The target is the transcription regulator TrmB N-terminal domain-containing protein from Methanosarcinales.

Target sequence: MKTAVESLRDLGLTEYEAKVYAALVKIRSGTASDIHLVSGIPRSAVYGALNRLEERGIVEVQSSKPMRYRAVPPETALEKLKNDFVCESENALISLKEIYQTQKIEAREEAVWTISGVKNVSDKIIEMIRGAQTDIIFAASYPSFHEIAKTYPIFENVKGEIINKIEEGVTVRVTGSRSEELEEITKNIPGAQIRAFPADKSIAGGGLLITDGNEALITIVSENVNTRICDLTAIYTSGEGAVSIFKHFVETEWDASVSV

Starting minibinder sequence: SEKKLVKWFKKEAKKLLKDQQKKADKFKGSDDEAVKAIKKFLKILMTENDDNPNPTVKSAKRHLQLLKVLVKIFDTVLESIEKAS

In silico complex, binder last:
């Protein structure tokens, strides 16, 4: 569990600012000397931290000799910090979207990116699905997918996103090994085109997602020998050449698959 | 030792990629766009395999497993192109 100081730093305070505020909460009010003694922060740094906390509106000043400071109640202070963080996040998004959009061509370079961990791979799948404008195709043969589903609800997290894209008019095709997971997709995602690999087809042991013919994600399931916990690893690429290879593969598998 | 096991996984990954590169190099349809893309992608994968400075045993094993899936995909694509020619 995080300390209060660690949480305040995550909300945008410096280490000294967080320690000064926490000290003031502890003592209710005090002089800069009192804060120095309680926090252990160099006296010269306490004054700077107090000025910044006052500017943020989470420390109040009493005009006296010596000057006294007190903490704004934690409920009010944290609400102010949260709102400031949201505002800065929105400002950053505006600026970064402009920069990101001027770099369209770079998104198609021939690099590959490795993604490790079930949550991180799931997040990437959702991002790719949300960004799809025309076509989504997924081909999977995961002998261990059932084991991953026990520990992380990938299908539940992705299902709603796929349904939304179908409603937007995006074509969704799914093919894979016959399994309980494929049957669940058939039952729960009306409008998706679903096929199964032929009964005698060798299982490849991986997954492939392609959106708009522009991005590809190749996933594998792995097991930690020591913990027996299944995990995911993926390669992401938007390189034109690499995507064409995976598109060729998935279209071949789709053509060979049978309707369910 | 862990250091020896990591070296073994990296060596196996390099061998797998080299064997696949030989298959692609011998392919009769060498002018095909997909064949050219496979050859280029294999070079990228070999460079990335060589440039990984200190993989763990776990990460080296996962990398080899992922490459095995990629090689099967490449074989399927090459086989498909051969049948169409």
């Amino acid at each position: 569990m995080k300390t209060a100081v660690e949480s305040l730093r995550d909300l945008g305070l410096t280490e000294y600012e967080a320690k000064v505020y926490a000290a003031l909460v502890k003592i209710r009010s005090g002089t800069a000397s009192d804060i120095h003694l309680v926090s252990g922060i160099p006296r010269s740094a306490v004054y700077g931290a107090l000025n910044r906390l006052e500017e943020r509106g989470i420390v109040e000043v009493q005009s006296s000799k010596p000057m006294r400071y007190r903490a704004v109640p934690p409920e009010t202070a944290l609400e102010k910090l949260k709102n400031d963080f949201v505002c800065e996040s929105e400002n950053a998004l505006i600026s970064l979207k402009e920069i990101y959009q001027t770099q369209k061509i770079e998104a198609r370079e021939e690099a590959v990116w490795t993604i490790s961990g079930v949550k991180n791979v799931s997040d990437k799948i959702i991002e790719m699905i949300r960004g799809a404008q025309t076509d989504i195709i997924f081909a999977a043969s995961y002998p261990s997918f059932h084991e991953i589903a026990k520990t992380y609800p990938i299908f539940e997290n992705v299902k709603g996103e796929i349904i939304n894209k179908i409603e937007e008019g995006v074509t969704v095709r799914v093919t894979g090994s016959r399994s309980e997971e494929l049957e669940e997709i058939t039952k729960n995602i009306p409008g998706a085109q679903i096929r199964a690999f032929p009964a005698d087809k060798s299982i490849a042991g991986g997954g492939l997602l392609i959106t708009d013919g522009n991005e590809a994600l190749i996933t594998i399931v792995s097991e930690n020998v020591n913990t027996r916990i299944c995990d995911l690893t993926a390669i992401y690429t938007s390189g034109e050449g690499a995507v064409s290879i995976f598109k060729h593969f998935v279209e071949t598998e789709w053509d060979a698959s049978v309707s369910v | 030792s862990e250091k020896k096991l990591v070296k073994w996984f990296k060596k196996e990954a390099k061998k797998l990629l080299k064997d696949q590169q030989k298959k692609a190099d011998k392919f009769k349809g060498s002018d095909d766009e997909a064949v050219k893309a496979i050859k280029k992608f294999l070079k990228i994968l070999m460079t990335e395999n060589d440039d990984n400075p200190n993989p763990t045993v776990k990460s080296a094993k996962r990398h080899l497993q992922l490459l095995k899936v990629l090689v099967k995909i490449f074989d399927t694509v090459l086989e498909s192109i051969e049948k169409a020619s």

However plausible they seem, all structures and binding effects described here are computed predictions, not measurements.

The first trial makes the substitution Ser80→Trp in the binder's third helix, where serine forms a hydrogen bond to the target's His248. The variant is predicted to bind the target worse than the starting design. It has no reliable bound structure from which to read contacts. Losing the hydroxyl and adding a bulky indole could each be responsible. The starting design remains the parent sequence, on which the next substitution is made.

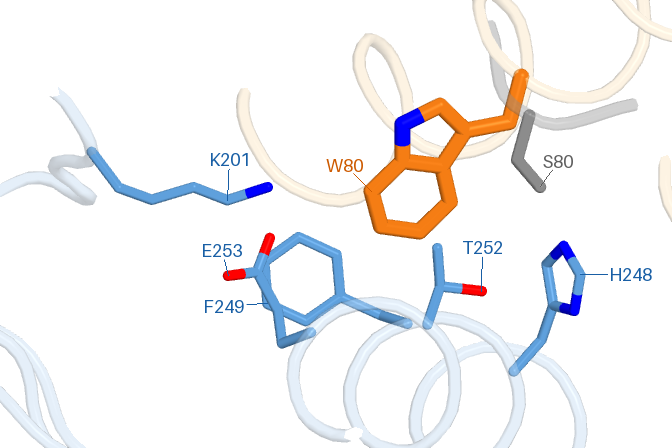
Ser80→Trp near the target's His248, Phe249 and Thr252, with the old side chain in gray, the new one in orange and target residues in blue. Here and below, any dashes link polar atoms that lie close in one sampled model; the text follows the consensus of the predictions, so the two can differ.

The second trial introduces Val69→Phe in the same helix, where valine rests against Ile220 on a target strand. In the presence of Phe69, predicted binding appears greatly enhanced. The ring keeps Ile220 and also reaches the target's Ile203, Gly206, Leu208 and Ile218, while the binder's Ile73 gains a contact with Leu208. Phenylalanine probably fills a hydrophobic hollow that valine is too short to occupy, with room left by the glycine's lack of a side chain. This variant becomes the parent sequence.

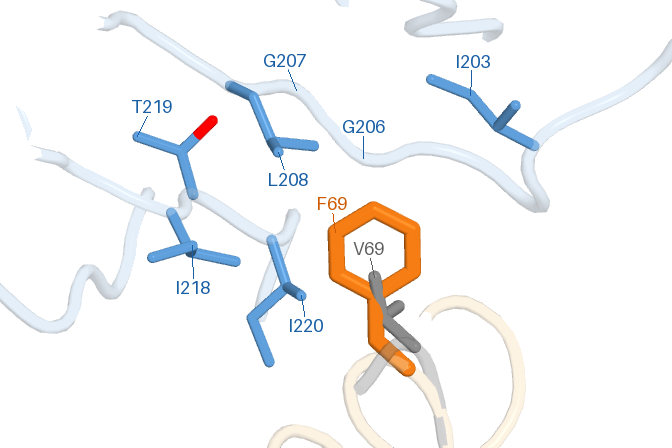
Val69→Phe among the target's Ile203, Gly206, Leu208, Ile218 and Ile220.

The third trial, Leu64→Ala, shortens a third-helix residue that has no consistent contact with the target. The computed affinity conferred by Ala64 roughly equals that of the parent sequence. Alanine is likewise out of contact and suits a helix well, so the interface presumably changes little. Leu64 is retained.

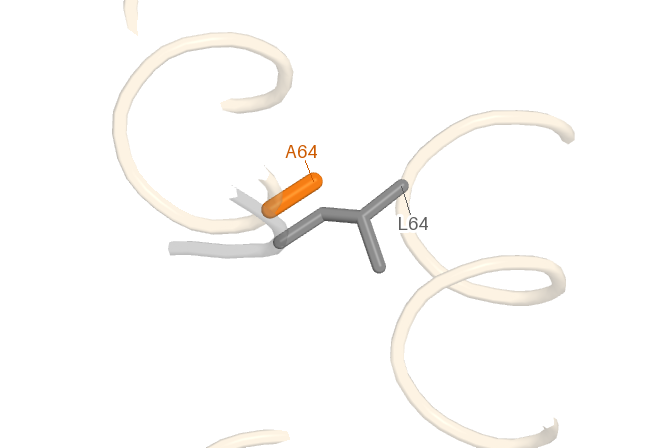
Leu64→Ala, with no target residue near enough to be drawn.

The fourth trial makes Gln65→Trp in the third helix, where glutamine lies against the target's Ile220. As long as Trp65 is included, the binder is expected to underperform the parent sequence. The indole contacts the target's Ser222 instead of Ile220. Trading a nonpolar partner for a small polar one may leave the large ring with little hydrophobic surface to cover. Gln65 stays.

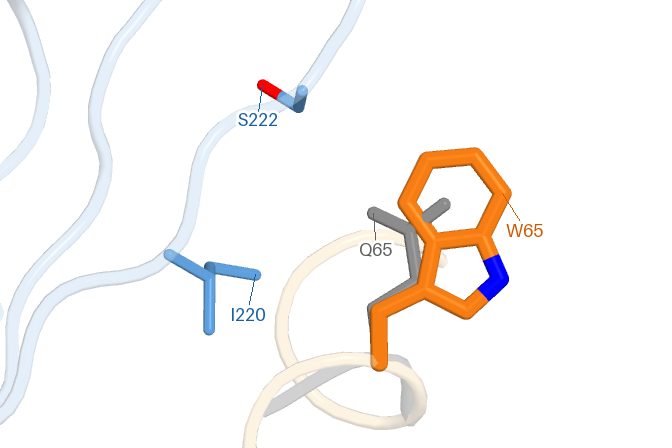
Gln65→Trp beside the target's Ile220 and Ser222.

The fifth trial is Ile73→Leu. This third-helix isoleucine sits against Leu208 on a target strand and Phe246 and Phe249 on a target helix. Once Leu73 is introduced, the design becomes a much weaker binder in the prediction. The complex can no longer be modelled with confidence. The two side chains are isomers, but isoleucine branches at the β-carbon and leucine one carbon farther out, which suggests that this site demands a particular shape as well as hydrophobicity. The substitution is discarded.

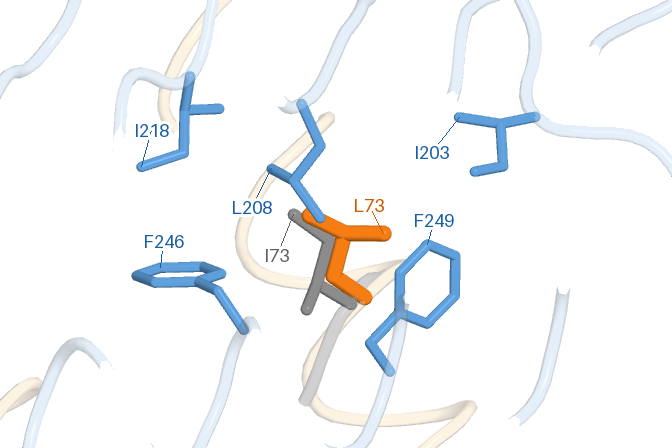
Ile73→Leu near the target's Leu208, Phe246 and Phe249.

The sixth trial makes the opposite exchange, Leu70→Ile, at a third-helix position that touches the target's Phe246. For Ile70, the computed binding verdict is neutral. Isoleucine keeps Phe246 and adds the target's Ile218. Elsewhere, the binder's Glu48 gains a hydrogen bond to the target's Thr114, the binder's Leu66 picks up the target's Ile218 and Thr233, and the binder's Phe41 loses the target's Ile245. These shifts bring no net advantage, and the site seems to accept either branching pattern. The parent sequence keeps Leu70.

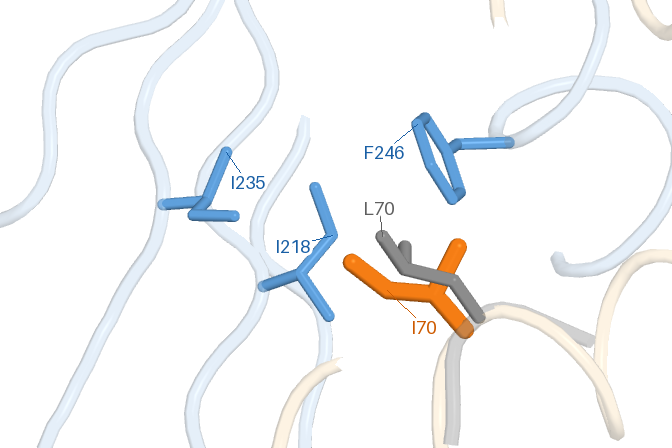
Leu70→Ile beside the target's Ile218, Ile235 and Phe246.

The seventh trial, Leu67→Ile, alters a third-helix residue with no lasting target contact. The variant is predicted to bind the target about as well as the parent sequence. Ile67 also stays off the interface, although the neighboring Leu66 gains a contact with the target's Thr233. A conservative change away from the target probably has little to disturb. It is not carried forward.

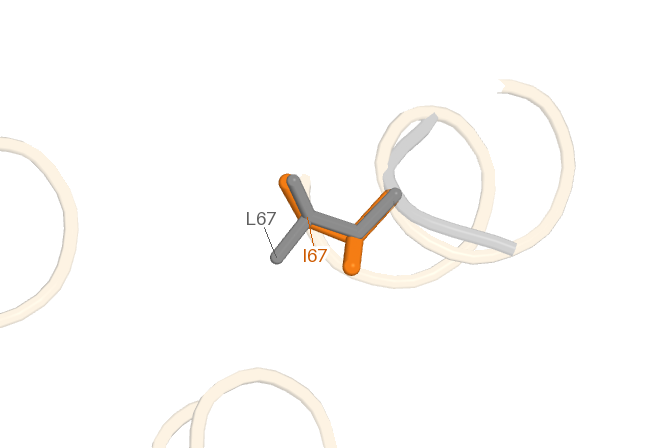
Leu67→Ile, with no target residue within drawing range.

The eighth trial, Leu70→Tyr, returns to the binder leucine that touches the target's Phe246. With Tyr70 present, modelled binding appears diminished. Tyrosine contacts the target's Ile218 and Phe246, just as isoleucine does, and the binder's Thr76 now reaches the target's Thr252. However, the binder's Phe69 and Ile73 both lose the target's Leu208. Since leucine and isoleucine perform alike here, the likely problem is size: the ring may prop the helix away from the hydrophobic hollow. Leu70 again stays.

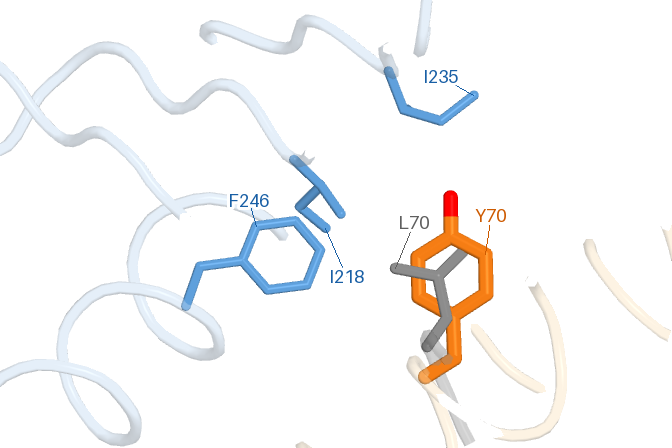
Leu70→Tyr beside the target's Ile218, Ile235 and Phe246.

The ninth trial introduces Leu66→Ser in the third helix, where leucine lies across Ile220 and Ile235 on the target's strands. The predicted affinity conferred by Ser66 falls far short of that of the parent sequence. No dependable binding arrangement emerges. A short, polar serine is unlikely to cover these isoleucines, and it also favors a helix less than leucine does. The parent sequence is unchanged.

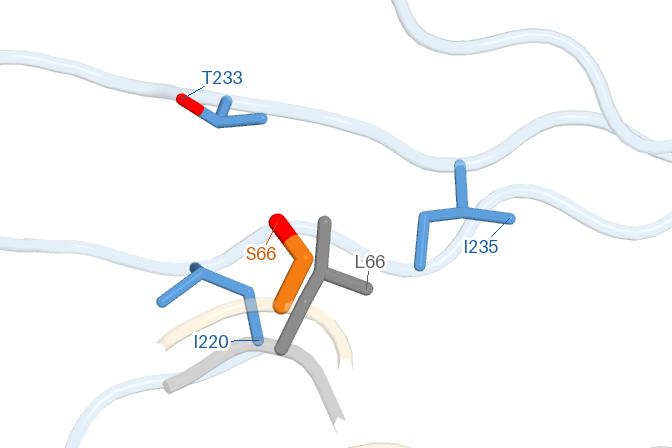
Leu66→Ser near the target's Ile220, Thr233 and Ile235.

The tenth trial moves to the binder's second helix with Phe41→Thr. The phenylalanine nestles between Val112 on a target loop and Ala242, Ile245 and Phe246 on the target helix. As long as Thr41 is included, the binder is expected to underperform the parent sequence by a wide margin. Threonine only grazes Ala242 and Ile245, and the binder's Phe69 and Ile73 again lose the target's Leu208. The ring thus appears both to fill its own nonpolar site and to help seat the neighboring helix. Phe41 is kept.

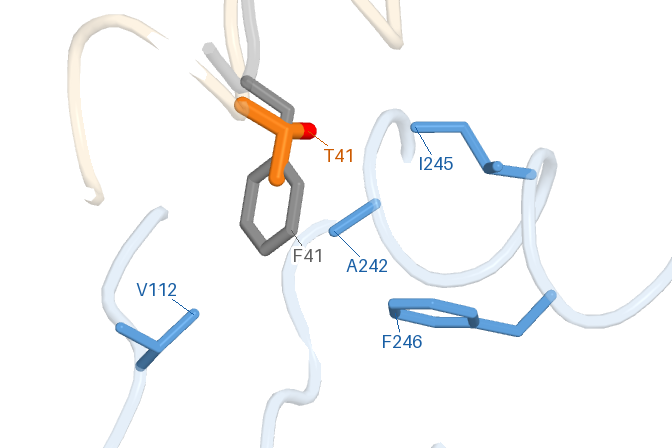
Phe41→Thr among the target's Val112, Ala242, Ile245 and Phe246.

The eleventh trial makes Ile81→Asn near the end of the third helix, where isoleucine only brushes the target's His248. Once Asn81 is introduced, the design becomes a weaker binder by prediction. Asparagine brushes His248 in the same way, so the contacts do not explain the result. Its low helix propensity is one possible cause. The substitution is dropped.

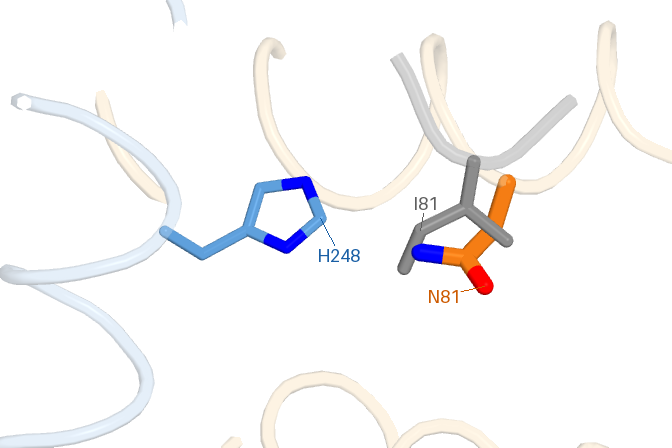
Ile81→Asn near the target's His248.

The twelfth trial is Thr76→Arg, at a third-helix position that leans on the target's Phe249. For Arg76, the predicted binding verdict is favorable. Arginine preserves the Phe249 contact, forms a salt bridge with the target's Glu253 and donates a hydrogen bond to the backbone of the target's Lys201. It probably suits this border of the hydrophobic patch because its aliphatic stem can cover the ring while its charged tip reaches polar partners. The variant, carrying Phe69 and Arg76, becomes the parent sequence.

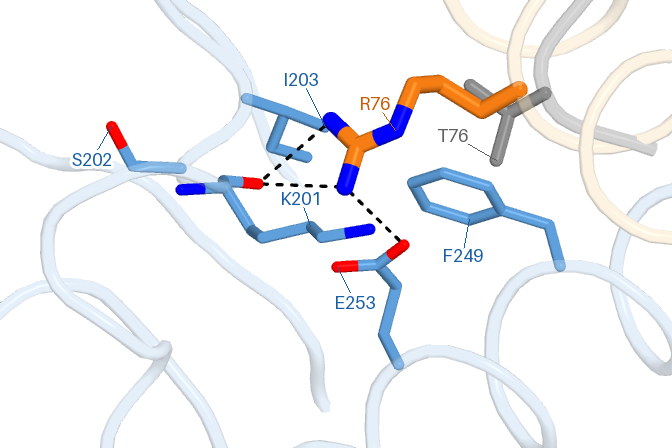
Thr76→Arg among the target's Lys201, Ser202, Phe249 and Glu253.

The thirteenth trial repeats Ser80→Trp on this parent sequence, in which serine still forms its hydrogen bond to the target's His248. The variant is predicted to bind the target far worse. This time the contacts can be read: tryptophan lies against the target's Phe249 and Thr252, and the bond to His248 is gone. The new packing apparently cannot make up for the lost bond or the added bulk, in keeping with the first trial. Ser80 remains.

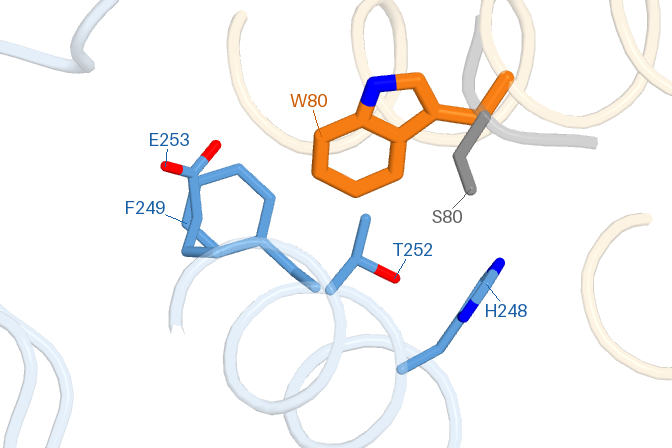
Ser80→Trp near the target's His248, Phe249, Thr252 and Glu253.

The fourteenth trial combines Ala34→Leu and Glu48→Arg, both in the binder's second helix. Ala34 makes only glancing contact with the target's Ile245 and His248, while Glu48 rests on the target's Val112. In the presence of both substitutions, computed binding appears enhanced. Leu34 settles against the target's Ser244 and His248. Arg48 keeps the Val112 contact and forms hydrogen bonds to that residue's backbone and to the target's Thr114. Longer side chains may extend the interface at both ends of the helix, but neither substitution is tested alone, so the gain belongs to the pair. Both are carried forward.

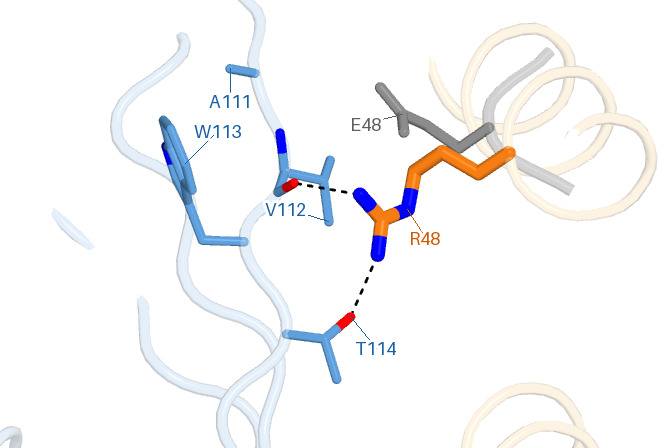
Glu48→Arg beside the target's Val112, Trp113 and Thr114.

The best design overall carries Ala34→Leu, Glu48→Arg, Val69→Phe and Thr76→Arg. It has a confidently modelled interface and is predicted to bind far better than the starting design.

Final sequence: SEKKLVKWFKKEAKKLLKDQQKKADKFKGSDDELVKAIKKFLKILMTRNDDNPNPTVKSAKRHLQLLKFLVKIFDRVLESIEKAS

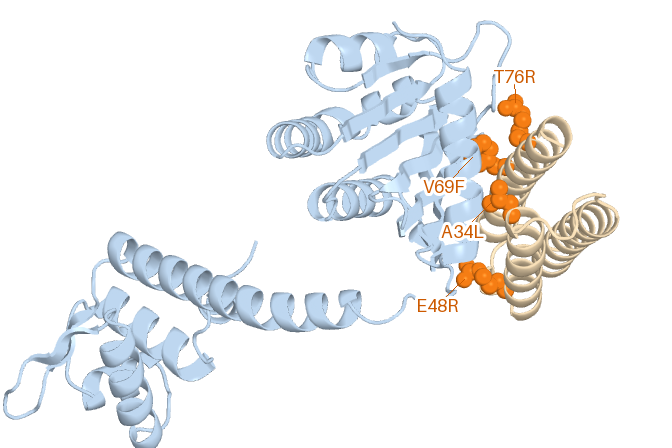
The final complex, with the target in pale blue, the binder in pale orange and the side chains that differ from the start as orange spheres.

Against this target, the predictions favor a closely fitted hydrophobic core. The binder needs an aromatic ring at position 69 to reach the hollow around the target's Leu208, and another at 41 to cover the target's Val112, Ala242, Ile245 and Phe246. Position 66 calls for a nonpolar side chain such as leucine, and 73 prefers isoleucine even over its isomer. Position 70 accepts either of these aliphatic residues, whereas 64 and 67 lie off the interface and tolerate the changes tried.

Around the core, the predictions favor side chains that meet specific polar partners. The binder's Ser80 bonds to the target's His248, and its Arg76 pairs with the target's Glu253. In the final model, Arg76 makes its backbone hydrogen bond to the target's Ser202 and lies close to the like charge of Lys201. The binder's Leu34 and Arg48 are favored together. The changes to avoid are small polar residues at binder positions 41 and 66, leucine at 73, asparagine at 81, tyrosine at 70, and tryptophan at 65 or 80.